# Designing a minibinder for a DRTGG domain

The target is a DRTGG domain from Eubacteriales: MTVGQLIRKGLFGVLNSGNEDSVISNVFSCDLLSLAMTKDLNGCAWFTVIGNVNTIAVAAHTGASCVVLCEKVKPDADALLKAQEHNIALFVSDKPVFDSAAELYAITDV

The starting binder has 73 residues: MSEEEKRRLAEEYEREMRRLARILDRLLELKERKKRGGGSDDDDEEIRRLIRELAEGFKEFDVLQMEIRRALQ

A model of the two together, with the target as the first chain:
């Protein structure tokens, strides 16, 4: 599945489209930036409730395909600008982190 | 926690968030320069230094993030 396909499915709200050709092959859940910073997130959709500018910068550093902000978290204004600057797809979900990740995982297995 | 203490916590959070953001911006700039075919041994050393600084900074910042979330509920 690509970011563009995820956008078209309408599963999550879209705040920034990012690179629509980016491949999503796995899910990742983490609210600790110190830990996320150490990962290789290429091909991952990153689910978190931490919506500050550093979440987006870490996503760019680690190669994440997108970020999904869960539990109705709204990104800081600087976070949205950063996502646009680095072409990082940014989504929102009303559901908790696990439920949101499970929904995406279910449609990637089908 | 008093309103004054909440204000000080929020100011510390904002200050540290922006400090780490500047370090990350520099790191991303250097990585982009390397991908475009530029970059030098000096850039590689600075990238390593910035990653070390971020590793330490984010360990402390994660605590601030948890305190802010608890205080604001």
């Amino acid at each position: 599945m690509t970011v563009g396909q995820l956008i078209r499915k309408g599963l999550f709200g879209v705040l920034n489209s990012g690179n629509e050709d980016s491949v999503i092959s796995n899910v990742f859940s983490c609210d600790l930036l110190s830990l996320a910073m150490t990962k290789d997130l290429n091909g991952c959709a990153w689910f978190t409730v931490i919506g500050n500018v550093n979440t987006i910068a870490v996503a760019a550093h680690t190669g994440a395909s997108c970020v999904v902000l869960c539990e109705k978290v709204k990104p800081d204004a600087d976070a949205l600008l950063k996502a646009q600057e680095h072409n990082i797809a940014l989504f929102v979900s009303d559901k908790p982190v696990f439920d949101s990740a499970a929904e995406l995982y279910a449609i990637t297995d089908v | 926690m008093s309103e004054e203490e909440k204000r000080r916590l929020a100011e510390e959070y904002e200050r540290e968030m922006r400090r780490l953001a500047r370090i990350l911006d520099r790191l991303l700039e250097l990585k982009e320069r390397k991908k475009r075919g530029g970059g030098s041994d000096d850039d590689d050393e600075e990238i390593r230094r910035l990653i070390r600084e971020l590793a330490e900074g984010f360990k402390e910042f994660d605590v601030l993030q948890m305190e802010i979330r608890r205080a604001l509920q």

Every structure and binding outcome described here is computed rather than measured.

## Around the target's I50 and H61

The binder's Q65, on helix 2, rests against target I50 and hydrogen-bonds to target N52. Is Q65S favourable or unfavourable for binding?

Neither; it is predicted to be neutral, so the starting design remains our baseline. Serine makes no lasting target contact, which suggests that glutamine's contacts bring little net benefit.

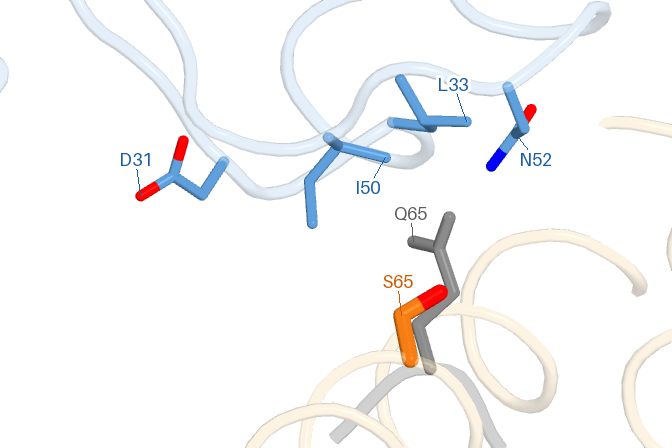
Q65S beside target D31, L33, I50 and N52, with the old side chain gray, the new one orange and target residues blue. In every panel, a dashed line is a polar contact in that particular model; the text follows the consensus of the predictions, so the two can differ.

On binder helix 1, L28 nestles among target A57, A60, H61 and H86. Does L28F disrupt the association?

Yes, the predicted disruption is severe, and leucine stays. Phenylalanine reaches the same residues, but binder L27 leaves target H61, and binder K31 loses its hydrogen bond to that histidine's backbone. The larger ring probably displaces its neighbours.

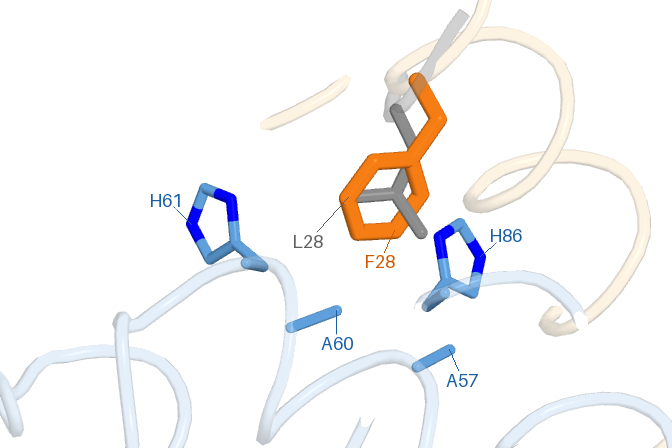
L28F with target A57, A60, H61 and H86.

Binder R18 forms a salt bridge with target D78, while L24 meets target M37, N54, A57 and V58. Binder L27 touches target H61, and Q65 contacts target I50 and N52. Could R18H+L24Q+L27D+Q65S give a tighter hold?

No, the modelled hold is far looser, and the mutant is dropped. No reliable bound arrangement emerges. Making two interface leucines polar is a plausible cause, although neither substitution is tested alone.

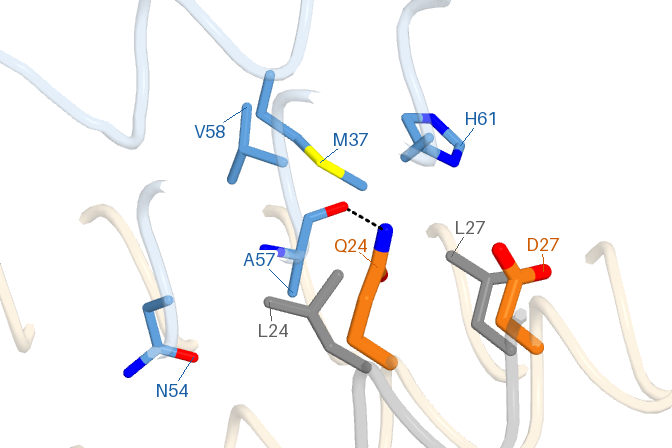
L24Q+L27D with target M37, N54, A57, V58 and H61.

Return to binder Q65, against target I50 and N52. Does Q65N weaken or strengthen the grip?

It strengthens the predicted grip and joins the baseline. Asparagine keeps glutamine's contacts, while binder F61 gains packing against target N52 and binder R69 forms a salt bridge with target E71. The shorter amide may let the helix settle better while preserving contacts that serine cannot.

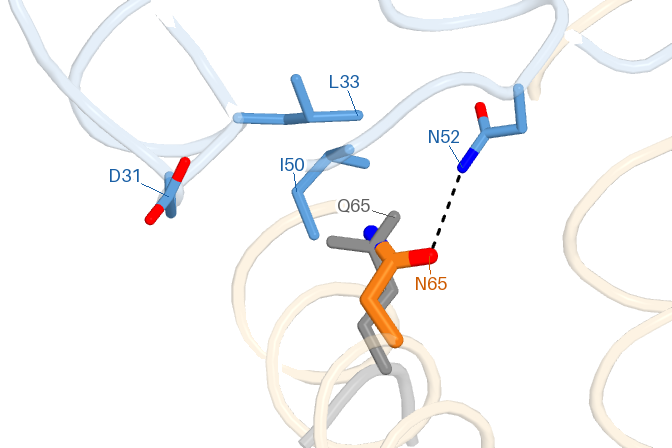
Q65N with target D31, L33, I50 and N52.

## The target's V49 to N54 stretch

Binder L20 only grazes target N54. Is L20D favourable or unfavourable?

It is predicted to be strongly unfavourable, so L20 remains. Aspartate also grazes N54, but binder F61 shifts from target N52 to I50, and binder M17 and N65 lose their packing against target V53 and I50, respectively. A charge here may disturb how the binder's helices sit together.

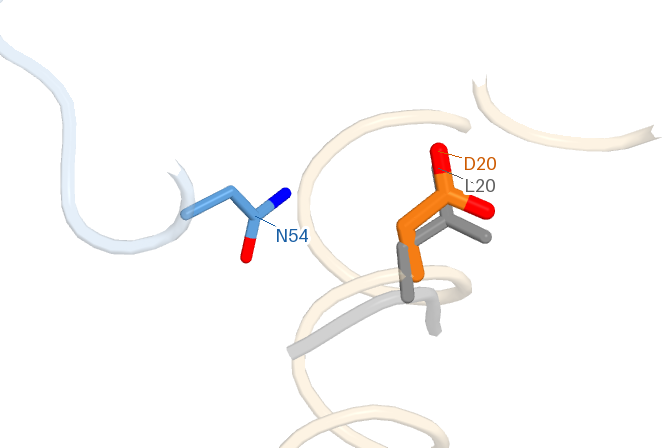
L20D beside target N54.

Binder N65 lies against target I50 and hydrogen-bonds to target N52. Does N65F disrupt the association?

Yes, the computed association suffers, and the baseline keeps asparagine. The ring covers target V49 and I50 but cannot supply the hydrogen bond, and binder M17 and F61 lose contact with target V53 and N52, respectively. In this background, the added nonpolar surface apparently fails to compensate.

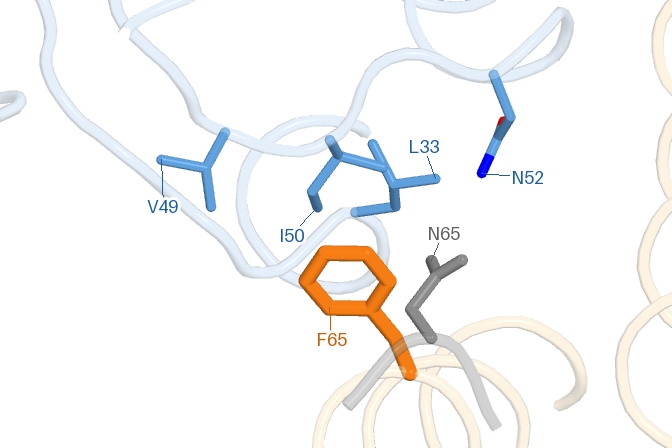
N65F with target L33, V49, I50 and N52.

Binder M1 has no lasting target contact, L20 brushes target N54, F61 meets target L33 and N52, and M66 touches target I50. Could M1P+L20D+F61W+M66A tighten the hold?

No, a far looser hold is predicted, and none is kept. Tryptophan contacts target L33 and I50, binder P1 and A66 have no steady partner, and D20 still only brushes target N54. Binder Y13 loses its hydrogen bond to target N52, and M17 and N65 lose packing as with L20D alone. That substitution could explain much of the damage, leaving the others hard to judge.

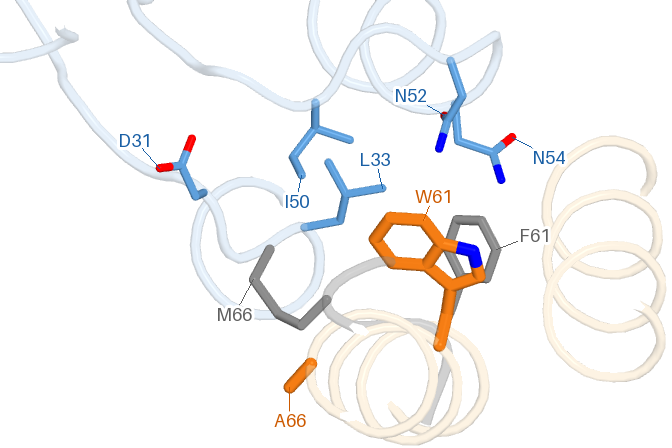
F61W+M66A with target D31, L33, I50, N52 and N54.

Binder R69 leans on target V49 and pairs with target E71. Does R69M weaken or strengthen the grip?

It weakens the modelled grip, so arginine stays. Methionine preserves the V49 contact but has no charge, pointing to the lost salt bridge as the likely cost.

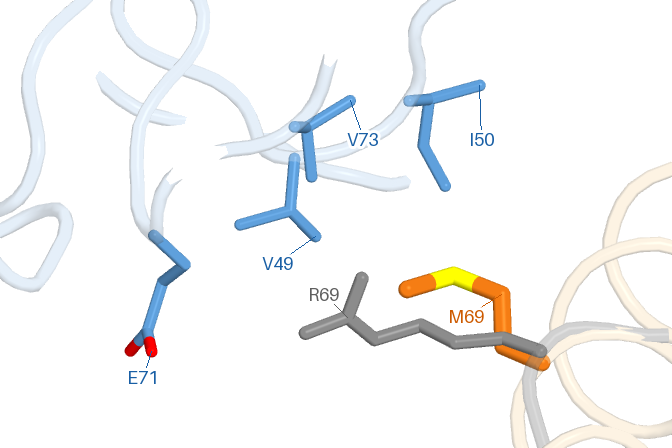
R69M with target V49, I50, E71 and V73.

## The middle of binder helix 1

In the baseline, binder L24 sits against target M37, N54 and A57. Is L24M favourable or unfavourable?

It is favourable in the prediction and is carried forward. Methionine retains target M37 and A57 and exchanges N54 for V58. Its flexible, unbranched chain probably fits this nonpolar patch more comfortably.

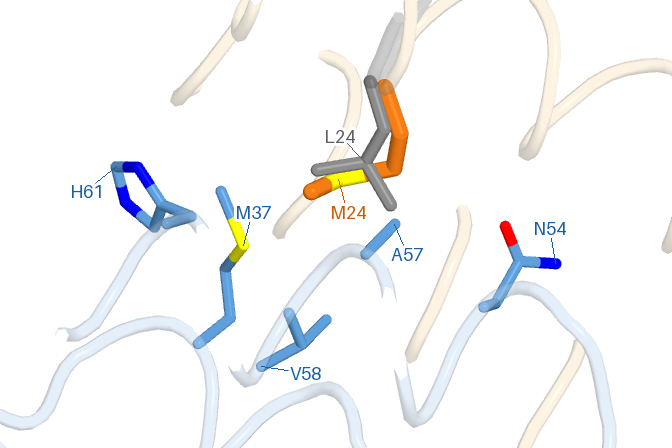
L24M with target M37, N54, A57, V58 and H61.

Binder A21 makes a backbone hydrogen bond with target N54. Does A21S disrupt the association?

No, the predicted association is essentially unaffected, and the baseline stands. Serine keeps the backbone bond, and its hydroxyl appears to add no target contact.

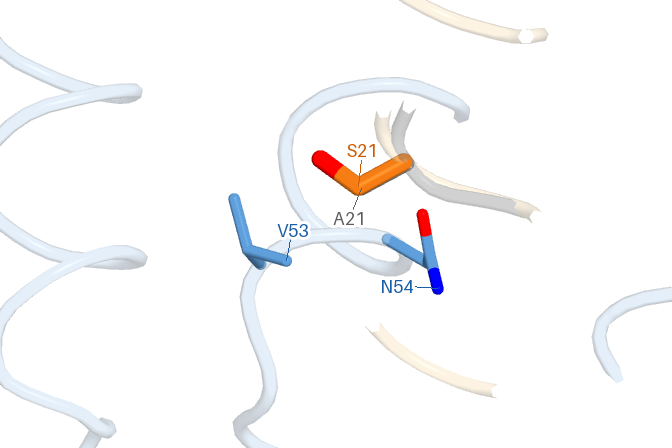
A21S with target V53 and N54.

Binder M17 lies across target N52 and V53 and makes a backbone hydrogen bond with target N54. Could M17T give a tighter hold?

No, the computed hold stays similar, and the baseline is unchanged. Threonine keeps the backbone bond and trades the packing for a hydrogen bond to target N52. Binder Y13 gains a hydrogen bond to target D76, but R18 loses its salt bridge to target D78 and N65 its bond to target N52. Gains and losses seem to cancel.

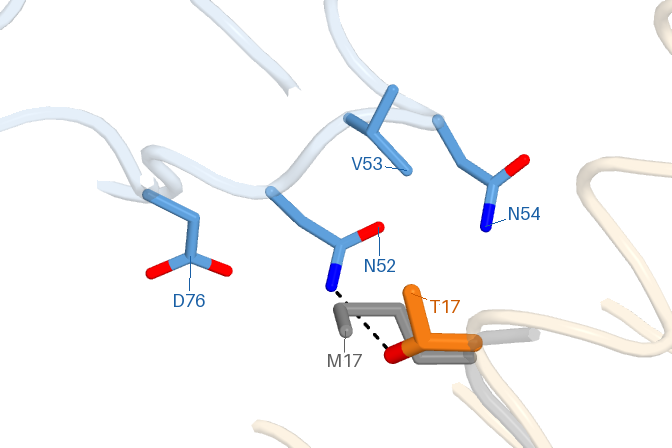
M17T with target N52, V53, N54 and D76.

## Around the target's L33 and S34

Binder D62 touches target L32 and hydrogen-bonds to the backbone of target L33 and S34, as well as the S34 side chain. Does D62A weaken or strengthen the grip?

It greatly weakens the predicted grip and is discarded. Alanine loses those bonds and scarcely reaches L32. Binder F61 also leaves target L33 and N52, and M17 leaves target V53. A carboxylate is well suited to backbone NH groups at the start of a helix, so D62 probably anchors the surrounding interface.

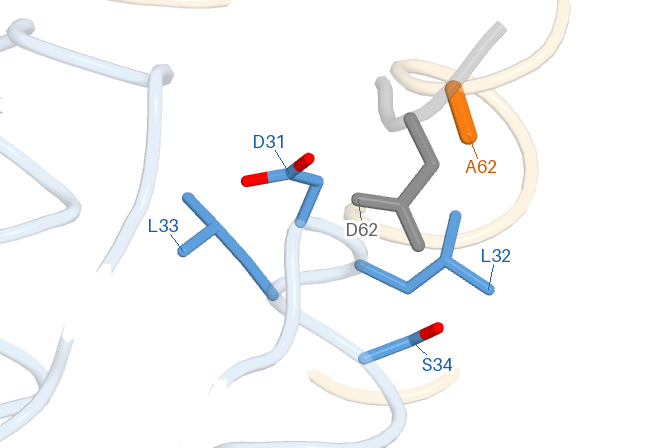
D62A with target D31, L32, L33 and S34.

Binder F58 spans target L33, S34, M37, N54 and V58, and F61 meets target L33 and N52. Binder D62 engages target L32 through S34, while R69 reaches target V49 and E71. Is F58I+F61L+D62E+R69W favourable or unfavourable?

It is predicted to be highly unfavourable, and the baseline stays. The mutant cannot be placed on the target with confidence. Smaller nonpolar groups, a longer acid and a lost positive charge could all contribute, but we cannot separate them.

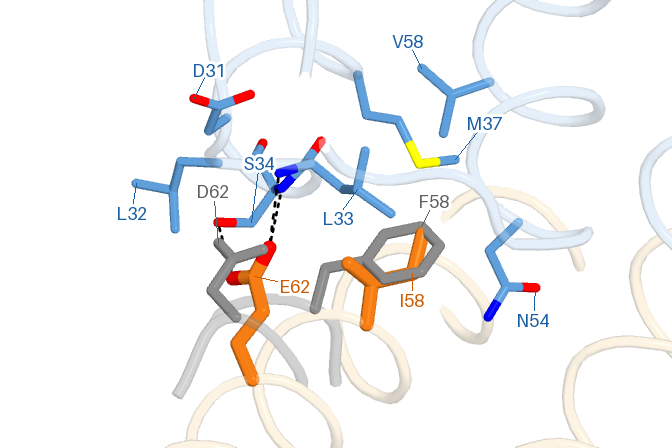
F58I+D62E with target D31, L32, L33, S34, M37, N54 and V58.

## Across the target's K82, N52 and H61

Binder D25 forms a salt bridge with target K82. Does D25P disrupt the association?

Yes, the modelled association is badly disrupted, so aspartate remains. Proline has no steady target contact, binder R18 loses target D78, and binder L28 loses target A57 and H86. Because proline lacks the backbone NH that a helix needs, distortion may matter as much as the missing charge.

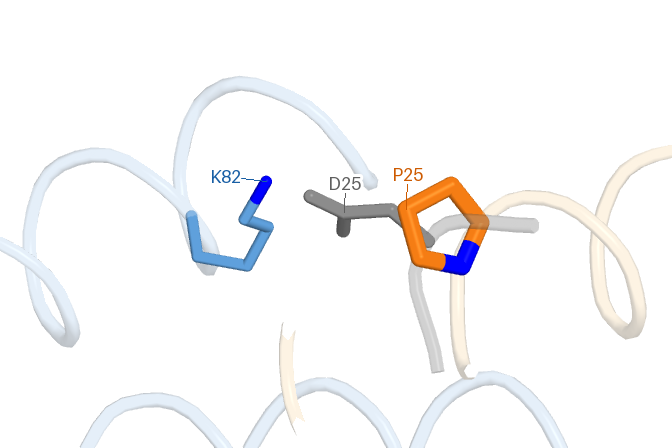
D25P beside target K82.

Binder E16 has no lasting target contact. Binder M17 touches target N52 and V53, both M17 and A21 make backbone bonds with target N54, and N65 contacts target I50 and N52. Could E16Q+M17T+A21S+N65F tighten the hold?

Yes, a tighter hold is predicted, and this mutant becomes the baseline. Q16 remains without a target partner, T17 hydrogen-bonds to target N52, the backbone bonds persist, and F65 covers target V49 and I50. Binder Y13 gains packing and a hydrogen bond with target D76, and F61 reaches target I50, although R18 and L28 lose target D78 and H86, respectively.

Individually, M17T and A21S look neutral, and N65F looks harmful in the baseline preceding L24M. Perhaps T17 satisfies target N52, freeing binder position 65 for nonpolar packing, but no single substitution can take the credit.

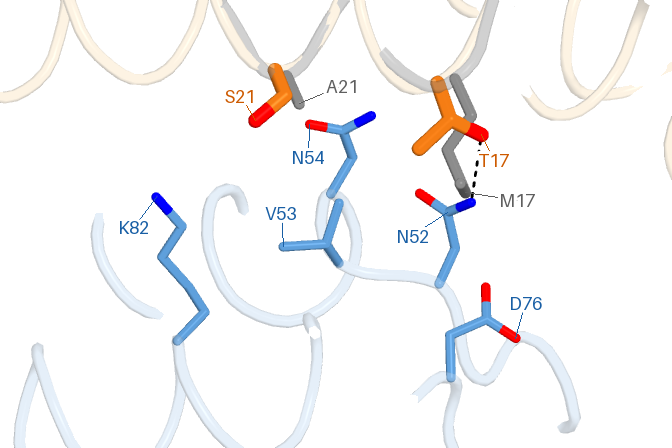
M17T+A21S with target N52, V53, N54, D76 and K82.

Binder L27 touches target H61, L28 meets target A57, A60 and H61, and I51 skims target M37 and H61. Binder F58 still spans target L33, S34, M37, N54 and V58. Does L27N+L28R+I51M+F58S weaken or strengthen the grip?

It sharply weakens the computed grip and is set aside. N27 loses contact, R28 pairs with target E85, M51 meets target H61, and S58 keeps only target L33 and S34. Binder M24 exchanges target M37 for I56, while T17 and S21 lose their backbone bonds with target N54. Helix 1 seems to slip as nonpolar packing is removed, despite the new contacts.

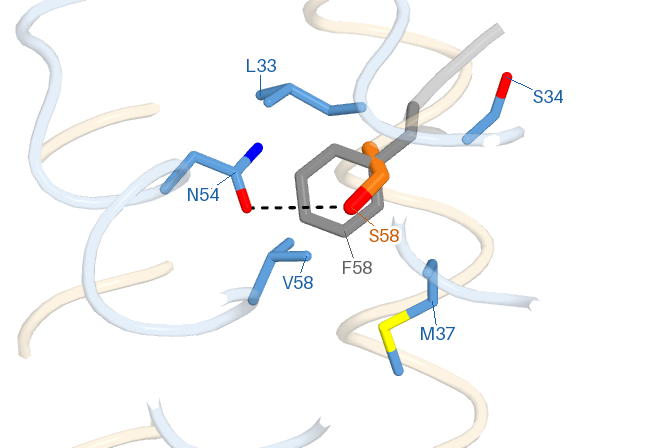
F58S with target L33, S34, M37, N54 and V58.

Consider binder L27 alone, resting against target H61. Is L27K favourable or unfavourable?

It is predicted to be unfavourable, so leucine stays. Lysine hydrogen-bonds to H61, but binder M24 exchanges target M37 for H61, and binder L28 loses target A57 and A60. The new bond probably cannot repay the disturbed packing.

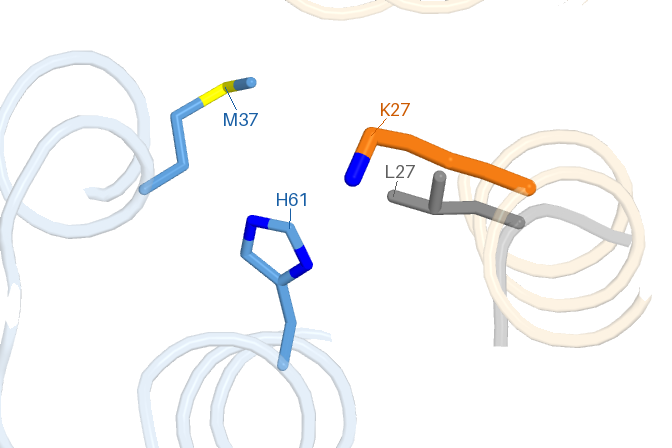
L27K with target M37 and H61.

## The interface as a whole

The best design carries E16Q+M17T+A21S+L24M+Q65F and is predicted to bind far better than the starting binder, with a confidently modelled interface.

Its sequence is: MSEEEKRRLAEEYERQTRRLSRIMDRLLELKERKKRGGGSDDDDEEIRRLIRELAEGFKEFDVLFMEIRRALQ

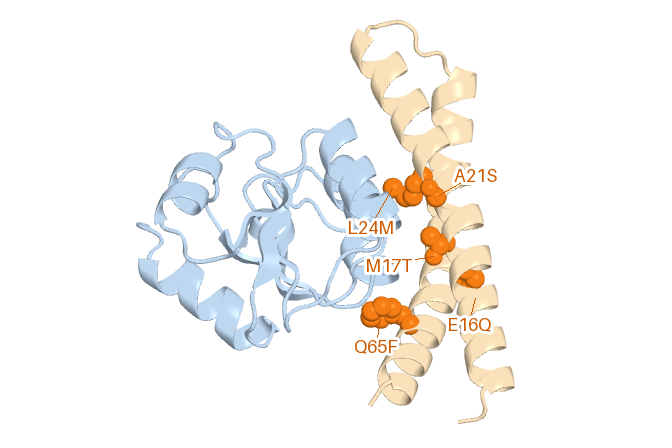
The final complex, with the target pale blue, the binder pale orange and side chains that differ from the start as orange spheres.

What, then, does this target want? The predictions favour a nonpolar centre, with binder M24 against target M37, A57 and V58, supported by binder L54 and the broad ring of F58. Near target H61, they prefer leucines at binder positions 27 and 28, with K31 supplying hydrogen bonds.

Among polar contacts, they strongly favour binder D62 against target L33 and S34, and prefer a positive R69 opposite target E71. The best model also retains binder D25 opposite target K82. Target N52 appears to benefit from a well-placed polar partner: the predictions favour asparagine at binder position 65, or phenylalanine over target V49 and I50 in the combination where binder T17 bonds to N52.

They disfavour an acid at binder position 20, proline at 25, lysine at 27, a bulky ring at 28, alanine at 62, and making several nonpolar contact residues polar at once. A new hydrogen bond or salt bridge is not expected to help if it unsettles the packing around it.